# Reading a minibinder interface on a VapC toxin

The starting design is an 86-residue helical minibinder that lays its first and third helices against a type II toxin-antitoxin system VapC family toxin from Sphingomonas.

Target sequence: MTILIDASAFVAIVRREPGCMQLAIAIDADPDRLTSSIALLKAARALGRPPAKGIAKRMVEAVRYCTALDILIVPFDAVESREATRVHDRYGKGAGHPARLNMGNGFTHACAKTHEARLLYKGDDFIHTDLG

Starting design: SDDDDAEDRKAVFEALERFADTFEKVAKKAAKQGRDLTKAETKKLVEKLLEKKGIEFTERQKEKAASAAFQVIQLLILKFRHEMAQ

A model of the two together, with the target as the first chain:
Amino acid sequence: MTILIDASAFVAIVRREPGCMQLAIAIDADPDRLTSSIALLKAARALGRPPAKGIAKRMVEAVRYCTALDILIVPFDAVESREATRVHDRYGKGAGHPARLNMGNGFTHACAKTHEARLLYKGDDFIHTDLG
Amino acid sequence: SDDDDAEDRKAVFEALERFADTFEKVAKKAAKQGRDLTKAETKKLVEKLLEKKGIEFTERQKEKAASAAFQVIQLLILKFRHEMAQ
């Protein structure tokens, strides 16, 4: 099984949101672990306090964390761009669909689709999509 | 099997919930010292906490708990490093 980890899962663990240990266990249970570069940037931005100073350093540490946990950071290539277009048309804010994905969530969703991955997330952002 | 995995996940979840405050303290200390915990150090910590709380795990459950704990602790170290860099 392949799992793609959204930023919301990392943030939930760090902030000890209700159910966060279930997310940690779910990540651990799947040996084929991915995240998107967009999701990782969102997580790195969320892990610090304002102002968002030192984002480059936060990304270095986030990449190091992924290496330590055998989480592959998948590239966003032309294949993902084409899928992100389909995701935007179906689930984007202008599509008339209840999912109302913003651009970042659309990119994350597209990366999961191109890698045939399940999406691990916390909250309601993906619940109305075919990966929710 | 799926049933064994579900029982392991439930047992590990309950233990990690009880250990969460300790994980935070350990991660904060490691961040202040400019270091990480290794997987081996994390496993020793989990085993010590299990013993202290009187929780008997199989070796399989211990490995799952240690592996999930390592993930949590490494993320917490990342967080505390960001906070200290301000």
């Amino acid at each position: 099984m392949t799992i793609l980890i959204d930023a919301s899962a990392f943030v939930a663990i760090v902030r000890r949101e209700p159910g966060c240990m279930q997310l940690a266990i779910a990540i651990d249970a799947d040996p084929d672990r991915l995240t998107s570069s967009i999701a990782l940037l969102k997580a790195a931005r969320a892990l610090g306090r304002p102002p968002a100073k030192g984002i480059a350093k936060r990304m270095v540490e986030a990449v190091r964390y992924c290496t330590a946990l055998d989480i592959l950071i998948v590239p966003f290539d032309a294949v993902e761009s084409r899928e992100a277009t389909r995701v935007h048309d179906r689930y984007g804010k202008g599509a008339g669909h209840p999912a109302r994905l913003n651009m970042g969530n659309g990119f994350t969703h597209a990366c999961a689709k191109t890698h045939e991955a399940r999406l691990l997330y916390k909250g309601d952002d993906f619940i109305h999509t075919d990966l929710g | 099997s799926d049933d064994d995995d579900a029982e392991d996940r439930k047992a590990v979840f309950e233990a990690l919930e009880r250990f969460a405050d300790t994980f935070e303290k350990v991660a904060k200390k490691a961040a202040k010292q400019g270091r990480d915990l290794t997987k081996a150090e994390t496993k020793k910590l989990v085993e010590k906490l299990l013993e202290k709380k009187g929780i008997e795990f199989t070796e399989r459950q211990k490995e799952k708990a240690a592996s999930a704990a390592f993930q949590v602790i490494q993320l917490l170290i990342l967080k505390f490093r960001h906070e200290m860099a301000q």

Binder helix 1 rests on target M21, Q22 and I25, and its D21 and E24 form salt bridges with target R16. Helix 3 runs from target D28, across a hydrophobic patch around F10, I13, V14 and Y65, to R49 and R58.

All structures and binding effects here come from computer prediction, not laboratory testing. Each step makes one mutation in the binder and compares it with the baseline, the best design so far.

## Along helix 3

Step 1. Is there any binding benefit from L78→M?

Prediction: No benefit, no harm. Leucine lies against target L47, E61 and A62, and methionine reaches the same residues. The site appears to accept either a branched or a flexible hydrophobic chain of this size. The baseline keeps leucine.

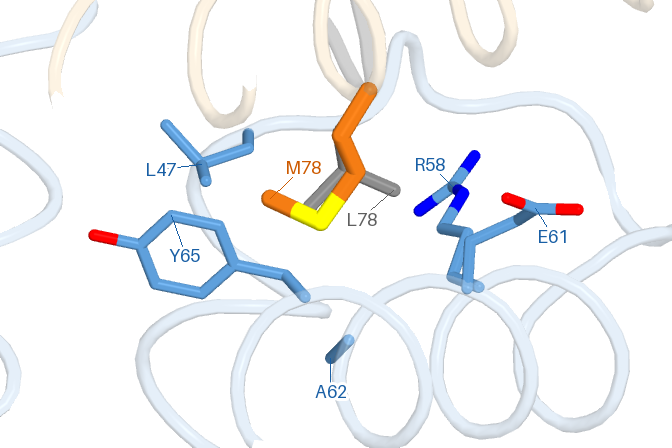
L78→M beside target L47, E61 and A62, with the old side chain gray, the new one orange and target residues blue. Here and below, any dashes link polar atoms that lie close in one sampled model; a bond that most other predictions lack is treated as absent in the text.

Step 2. Does the L75→M variant bind more tightly than the baseline?

Prediction: No; modelled binding is far weaker. L75 sits among target F10, I13, V14 and Y65, whereas the methionine variant cannot be placed reliably on the target. Both side chains are hydrophobic, so this patch probably selects for leucine's shape as well. L75 stays.

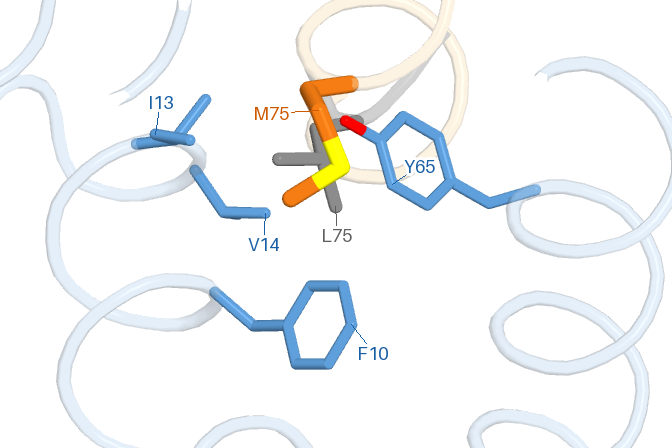
L75→M with target F10, I13, V14 and Y65.

Step 3. How would you characterise the binding outcome of K64→R?

Prediction: Essentially unchanged binding. Lysine only grazes target D28, and so does arginine. Opposite charges could pair here, but neither side chain makes a salt bridge, which suggests a peripheral position. Lysine is retained.

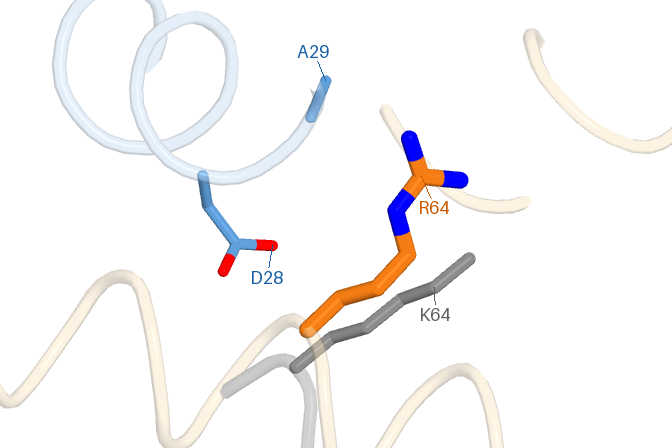
K64→R near target D28 and A29.

## Helix 1 and the tip of helix 3

Step 4. What outcome do you expect from E17→K, relative to the baseline?

Prediction: Likely much impaired. E17, on helix 1, leans against target M21; with lysine, no dependable binding arrangement emerges. That contact alone does not explain the loss. One possibility is that a positive charge is unwelcome beside the acidic binder residues that hold target R16. E17 remains.

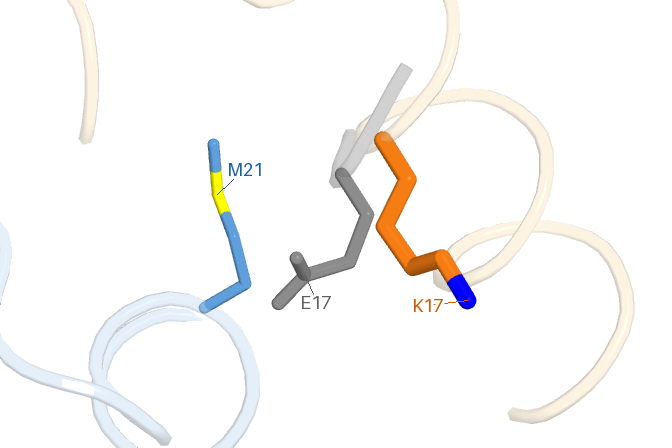
E17→K next to target M21.

Step 5. What verdict would you give E83→Y?

Prediction: Neutral; computed binding is flat. At the tip of helix 3, a backbone hydrogen bond between E83 and target R49 gives way to tyrosine resting against that arginine. Binder K79 also gains a hydrogen bond to the backbone of target V14. The exchange seems to be roughly even, and the mutation is left behind.

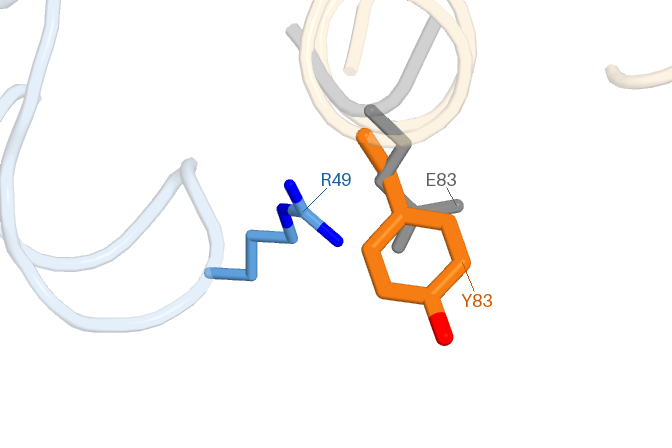
E83→Y beside target R49.

Step 6. Does H82→R bring any binding benefit?

Prediction: None. It is a predicted liability. Histidine lies against target R58, and the arginine variant has no well-defined position on the target. Setting a long, positively charged side chain beside another arginine plausibly causes repulsion. Histidine stays in the baseline.

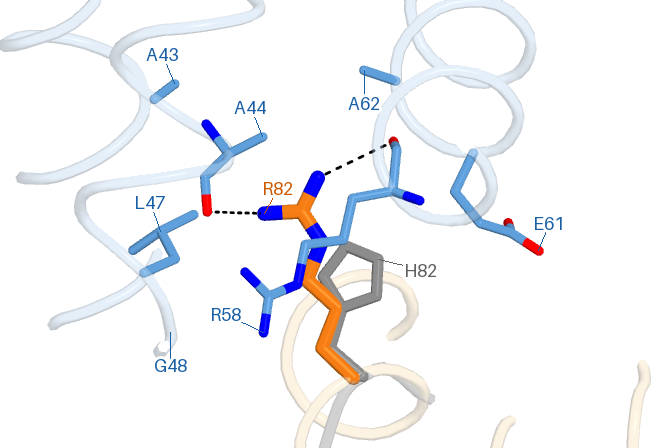
H82→R with target L47, R58 and E61 among the surrounding residues.

## A binder loop and the surface around target M21

Step 7. Does the D36→E variant hold the target more tightly than the baseline?

Prediction: No, expected binding is essentially the same. D36 lies in a loop and has no persistent contact with the target. Glutamate, one methylene longer, just reaches target R64, apparently too lightly to matter. It is not adopted.

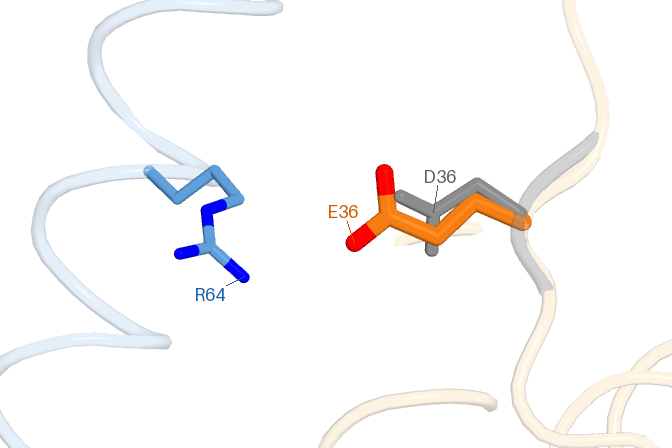
D36→E near target R64.

Step 8. How would you describe binding after V72→M?

Prediction: Impaired binding. V72, on helix 3, nestles against target I13 and M21. With methionine the placement of the binder becomes uncertain. The likely reading is that a compact hydrophobic side chain fills this space and a longer one crowds it. Valine is kept.

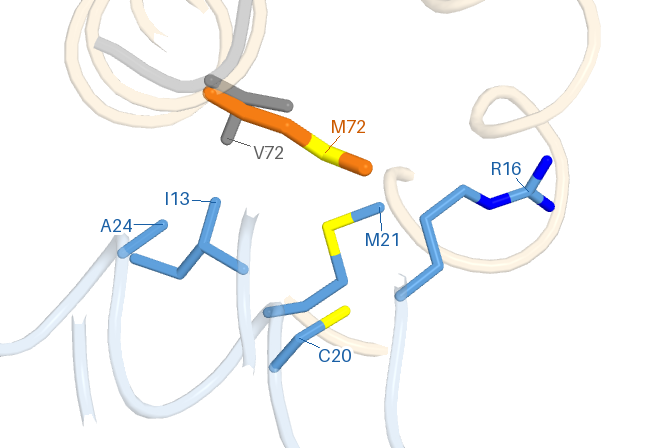
V72→M with target I13, M21 and A24.

Step 9. What do you expect of S67→K, relative to the baseline?

Prediction: Likely comparable. Serine, on helix 3, hydrogen-bonds to target D28. Lysine lies against D28 without forming a salt bridge, while binder A68 picks up target A24. Giving up the hydrogen bond has no evident net cost, so it may contribute little. The baseline is unchanged.

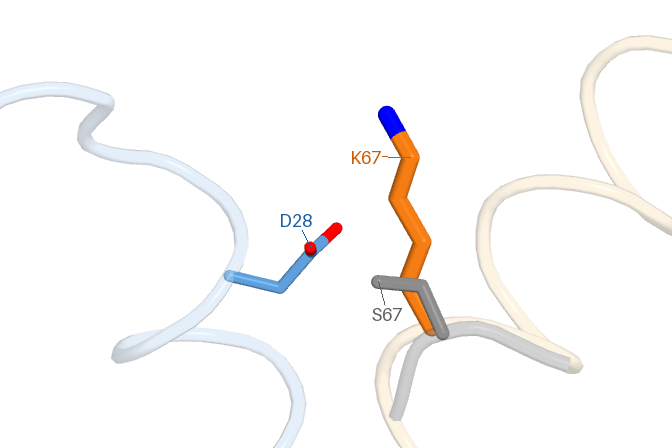
S67→K beside target D28.

Step 10. What is your verdict on L16→D?

Prediction: Strongly unfavourable; modelled binding drops sharply. L16, on helix 1, covers target M21 and I25, and the aspartate variant yields no trustworthy complex. Aspartate removes hydrophobic surface and would be costly to strip of water against such nonpolar partners, which probably accounts for the loss. L16 stays.

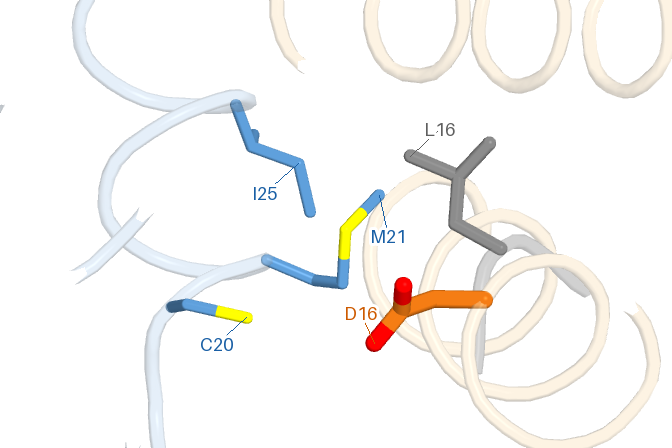
L16→D facing target M21 and I25.

## The C-terminal half of helix 3

Step 11. Is there any binding benefit from H82→I?

Prediction: Yes, a predicted benefit. Histidine contacts target R58; isoleucine keeps that contact and adds target L47. Binder L78 also gains target Y65, although Q71 loses target I27. Together with the arginine result, this suggests a site that favours an uncharged, nonpolar side chain able to meet L47 and the hydrocarbon stretch of R58. The I82 design becomes the baseline.

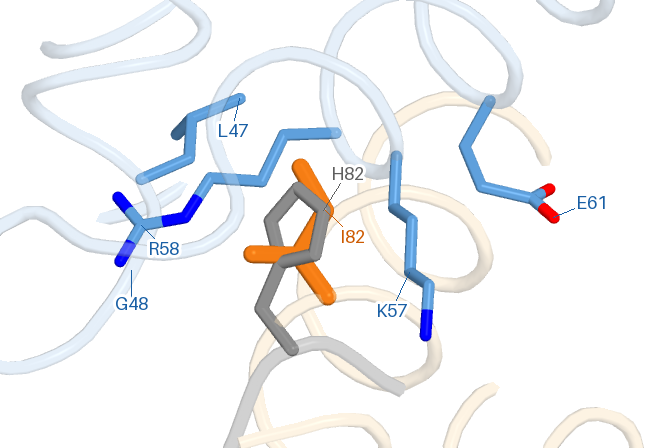
H82→I with target L47 and R58.

Step 12. Does the L75→A variant bind more tightly than this baseline?

Prediction: No; computed binding is weaker. Alanine loses target F10 and only brushes I13, V14 and Y65. Other contacts shift: binder L76 gains target R16 and L78 trades target L47 for V14, while V12 leaves target I25 and the salt bridge from D21 to target R16 disappears. With both alanine and methionine faring worse, the patch seems to need leucine's bulk and its shape. L75 is retained.

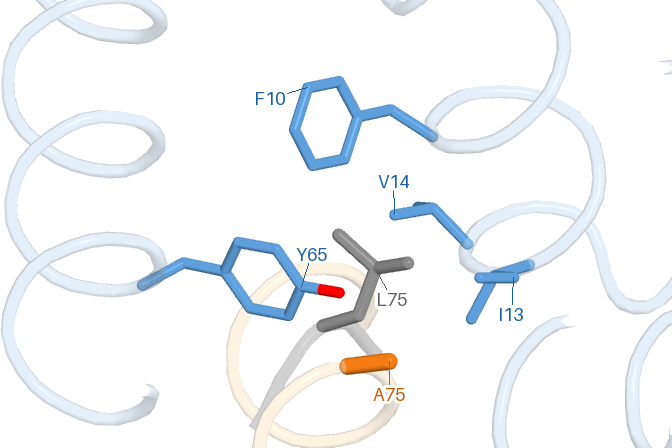
L75→A within the patch of target F10, I13, V14 and Y65.

Step 13. How would you characterise the outcome of R81→Y?

Prediction: Impaired binding. R81 forms a salt bridge with target E61, whereas tyrosine makes only glancing contact with target E61 and R64. The ring seems to offer too little packing to replace the charge pair. Arginine remains.

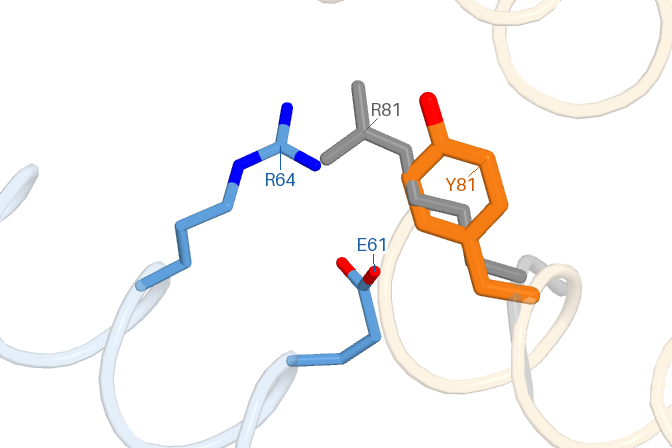
R81→Y near target E61 and R64.

## The edges of the interface

Step 14. What outcome do you expect from K64→E, relative to the baseline?

Prediction: Likely comparable. Lysine skims target D28, while glutamate settles against target I25. Binder A20 gains target R16 and Q71 regains target I27, but A68 loses target D28 and V72 loses target M21. Lysine, arginine and glutamate all fare alike, so charge appears unimportant here. K64 is kept.

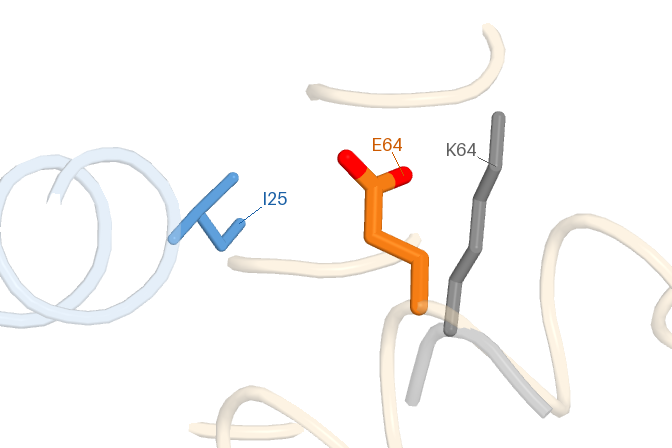
K64→E beside target I25.

Step 15. What verdict would you give F13→A?

Prediction: Favourable; modelled binding goes up. On helix 1, phenylalanine touches target M21, Q22 and I25, and alanine keeps M21 and Q22. Binder A68 also loses target D28, and V72 loses target M21. These losses do not explain an improvement, though the bulky ring may have hindered the helix from seating well. A13 joins I82 in the baseline.

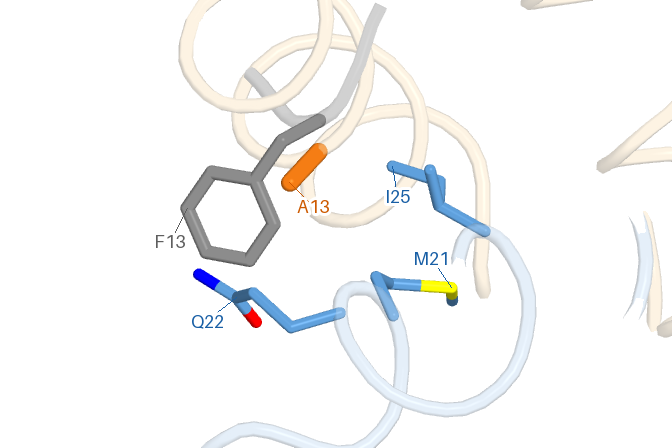
F13→A with target M21, Q22 and I25.

Step 16. Does S67→G offer any binding benefit?

Prediction: Yes, binding is predicted to improve. The hydrogen bond to target D28 dwindles to a faint contact. Binder A68 gains target A24 and Q71 gains target I27, while L16 loses target I25 and Q71 loses target L69. As with lysine, the hydrogen bond looks dispensable. Glycine usually destabilises a helix, but having no side chain may let this stretch settle more comfortably on the target. G67 is carried forward.

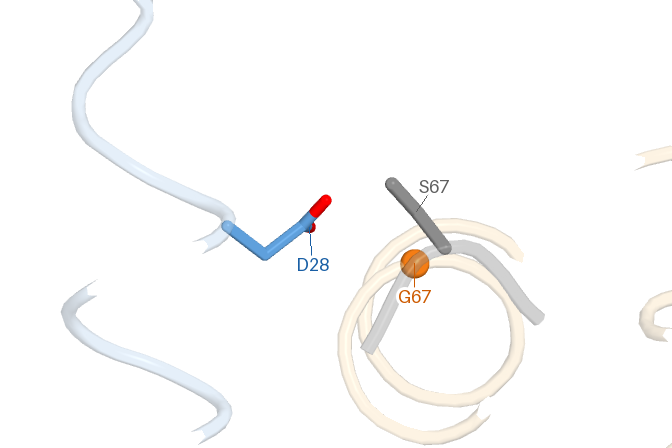
S67→G next to target D28.

Step 17. Does the E83→D variant bind more tightly than the baseline?

Prediction: No, expected binding is essentially unchanged. In this baseline E83 only lightly meets target L47 and R49. Aspartate forms a salt bridge with R49, and binder A13 picks up target M21, while Q86 loses target G48. A charge pair at the rim must compete with water, which may be why it brings no net gain. Like tyrosine before it, aspartate is not adopted.

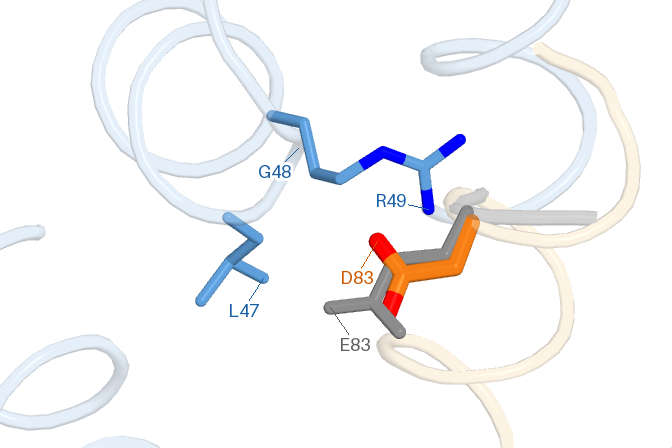
E83→D with target L47, G48 and R49.

## The resulting complex

The best design overall carries F13→A, S67→G and H82→I. It is predicted to bind far better than the starting design, and its interface is modelled with confidence.

Final design: SDDDDAEDRKAVAEALERFADTFEKVAKKAAKQGRDLTKAETKKLVEKLLEKKGIEFTERQKEKAAGAAFQVIQLLILKFRIEMAQ

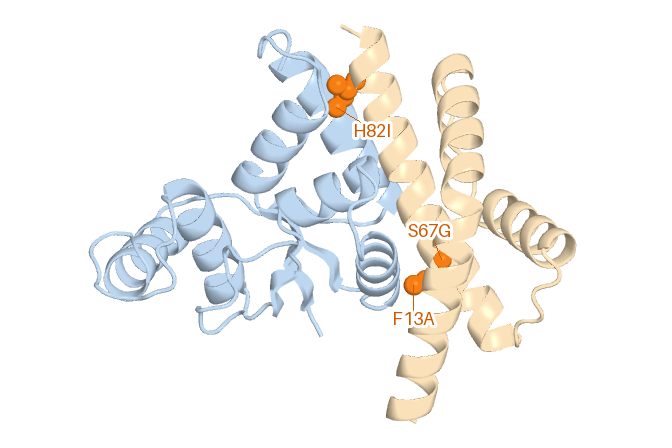
The whole final complex, with the target pale blue, the binder pale orange and side chains that differ from the start as orange spheres.

## What this target wants from a binder

The predictions favour a well-fitted hydrophobic strip on helix 3. Leucine at binder position 75 suits target F10, I13, V14 and Y65, and compact valine at 72 suits target I13. Leucine or methionine serves at 78, and isoleucine at 82 reaches target L47 and R58. On helix 1, they favour leucine at 16 and glutamate at 17, both against target M21.

Around this core, they prefer arginine to tyrosine at binder position 81, near target E61, although in the final model that arginine makes a packing contact rather than a salt bridge and lies close to the like-charged target R64. Binder D21 and E24 still pair with target R16, but neither is tested by mutation. Small residues do best at binder positions 13 and 67, while 36, 64 and 83 tolerate the substitutions tried.

The changes the predictions argue against are methionine at 72 or 75, alanine at 75, aspartate at 16, lysine at 17, tyrosine at 81 and arginine at 82. In these models, the fit of the hydrophobic core seems to matter more than an added polar contact at its edge.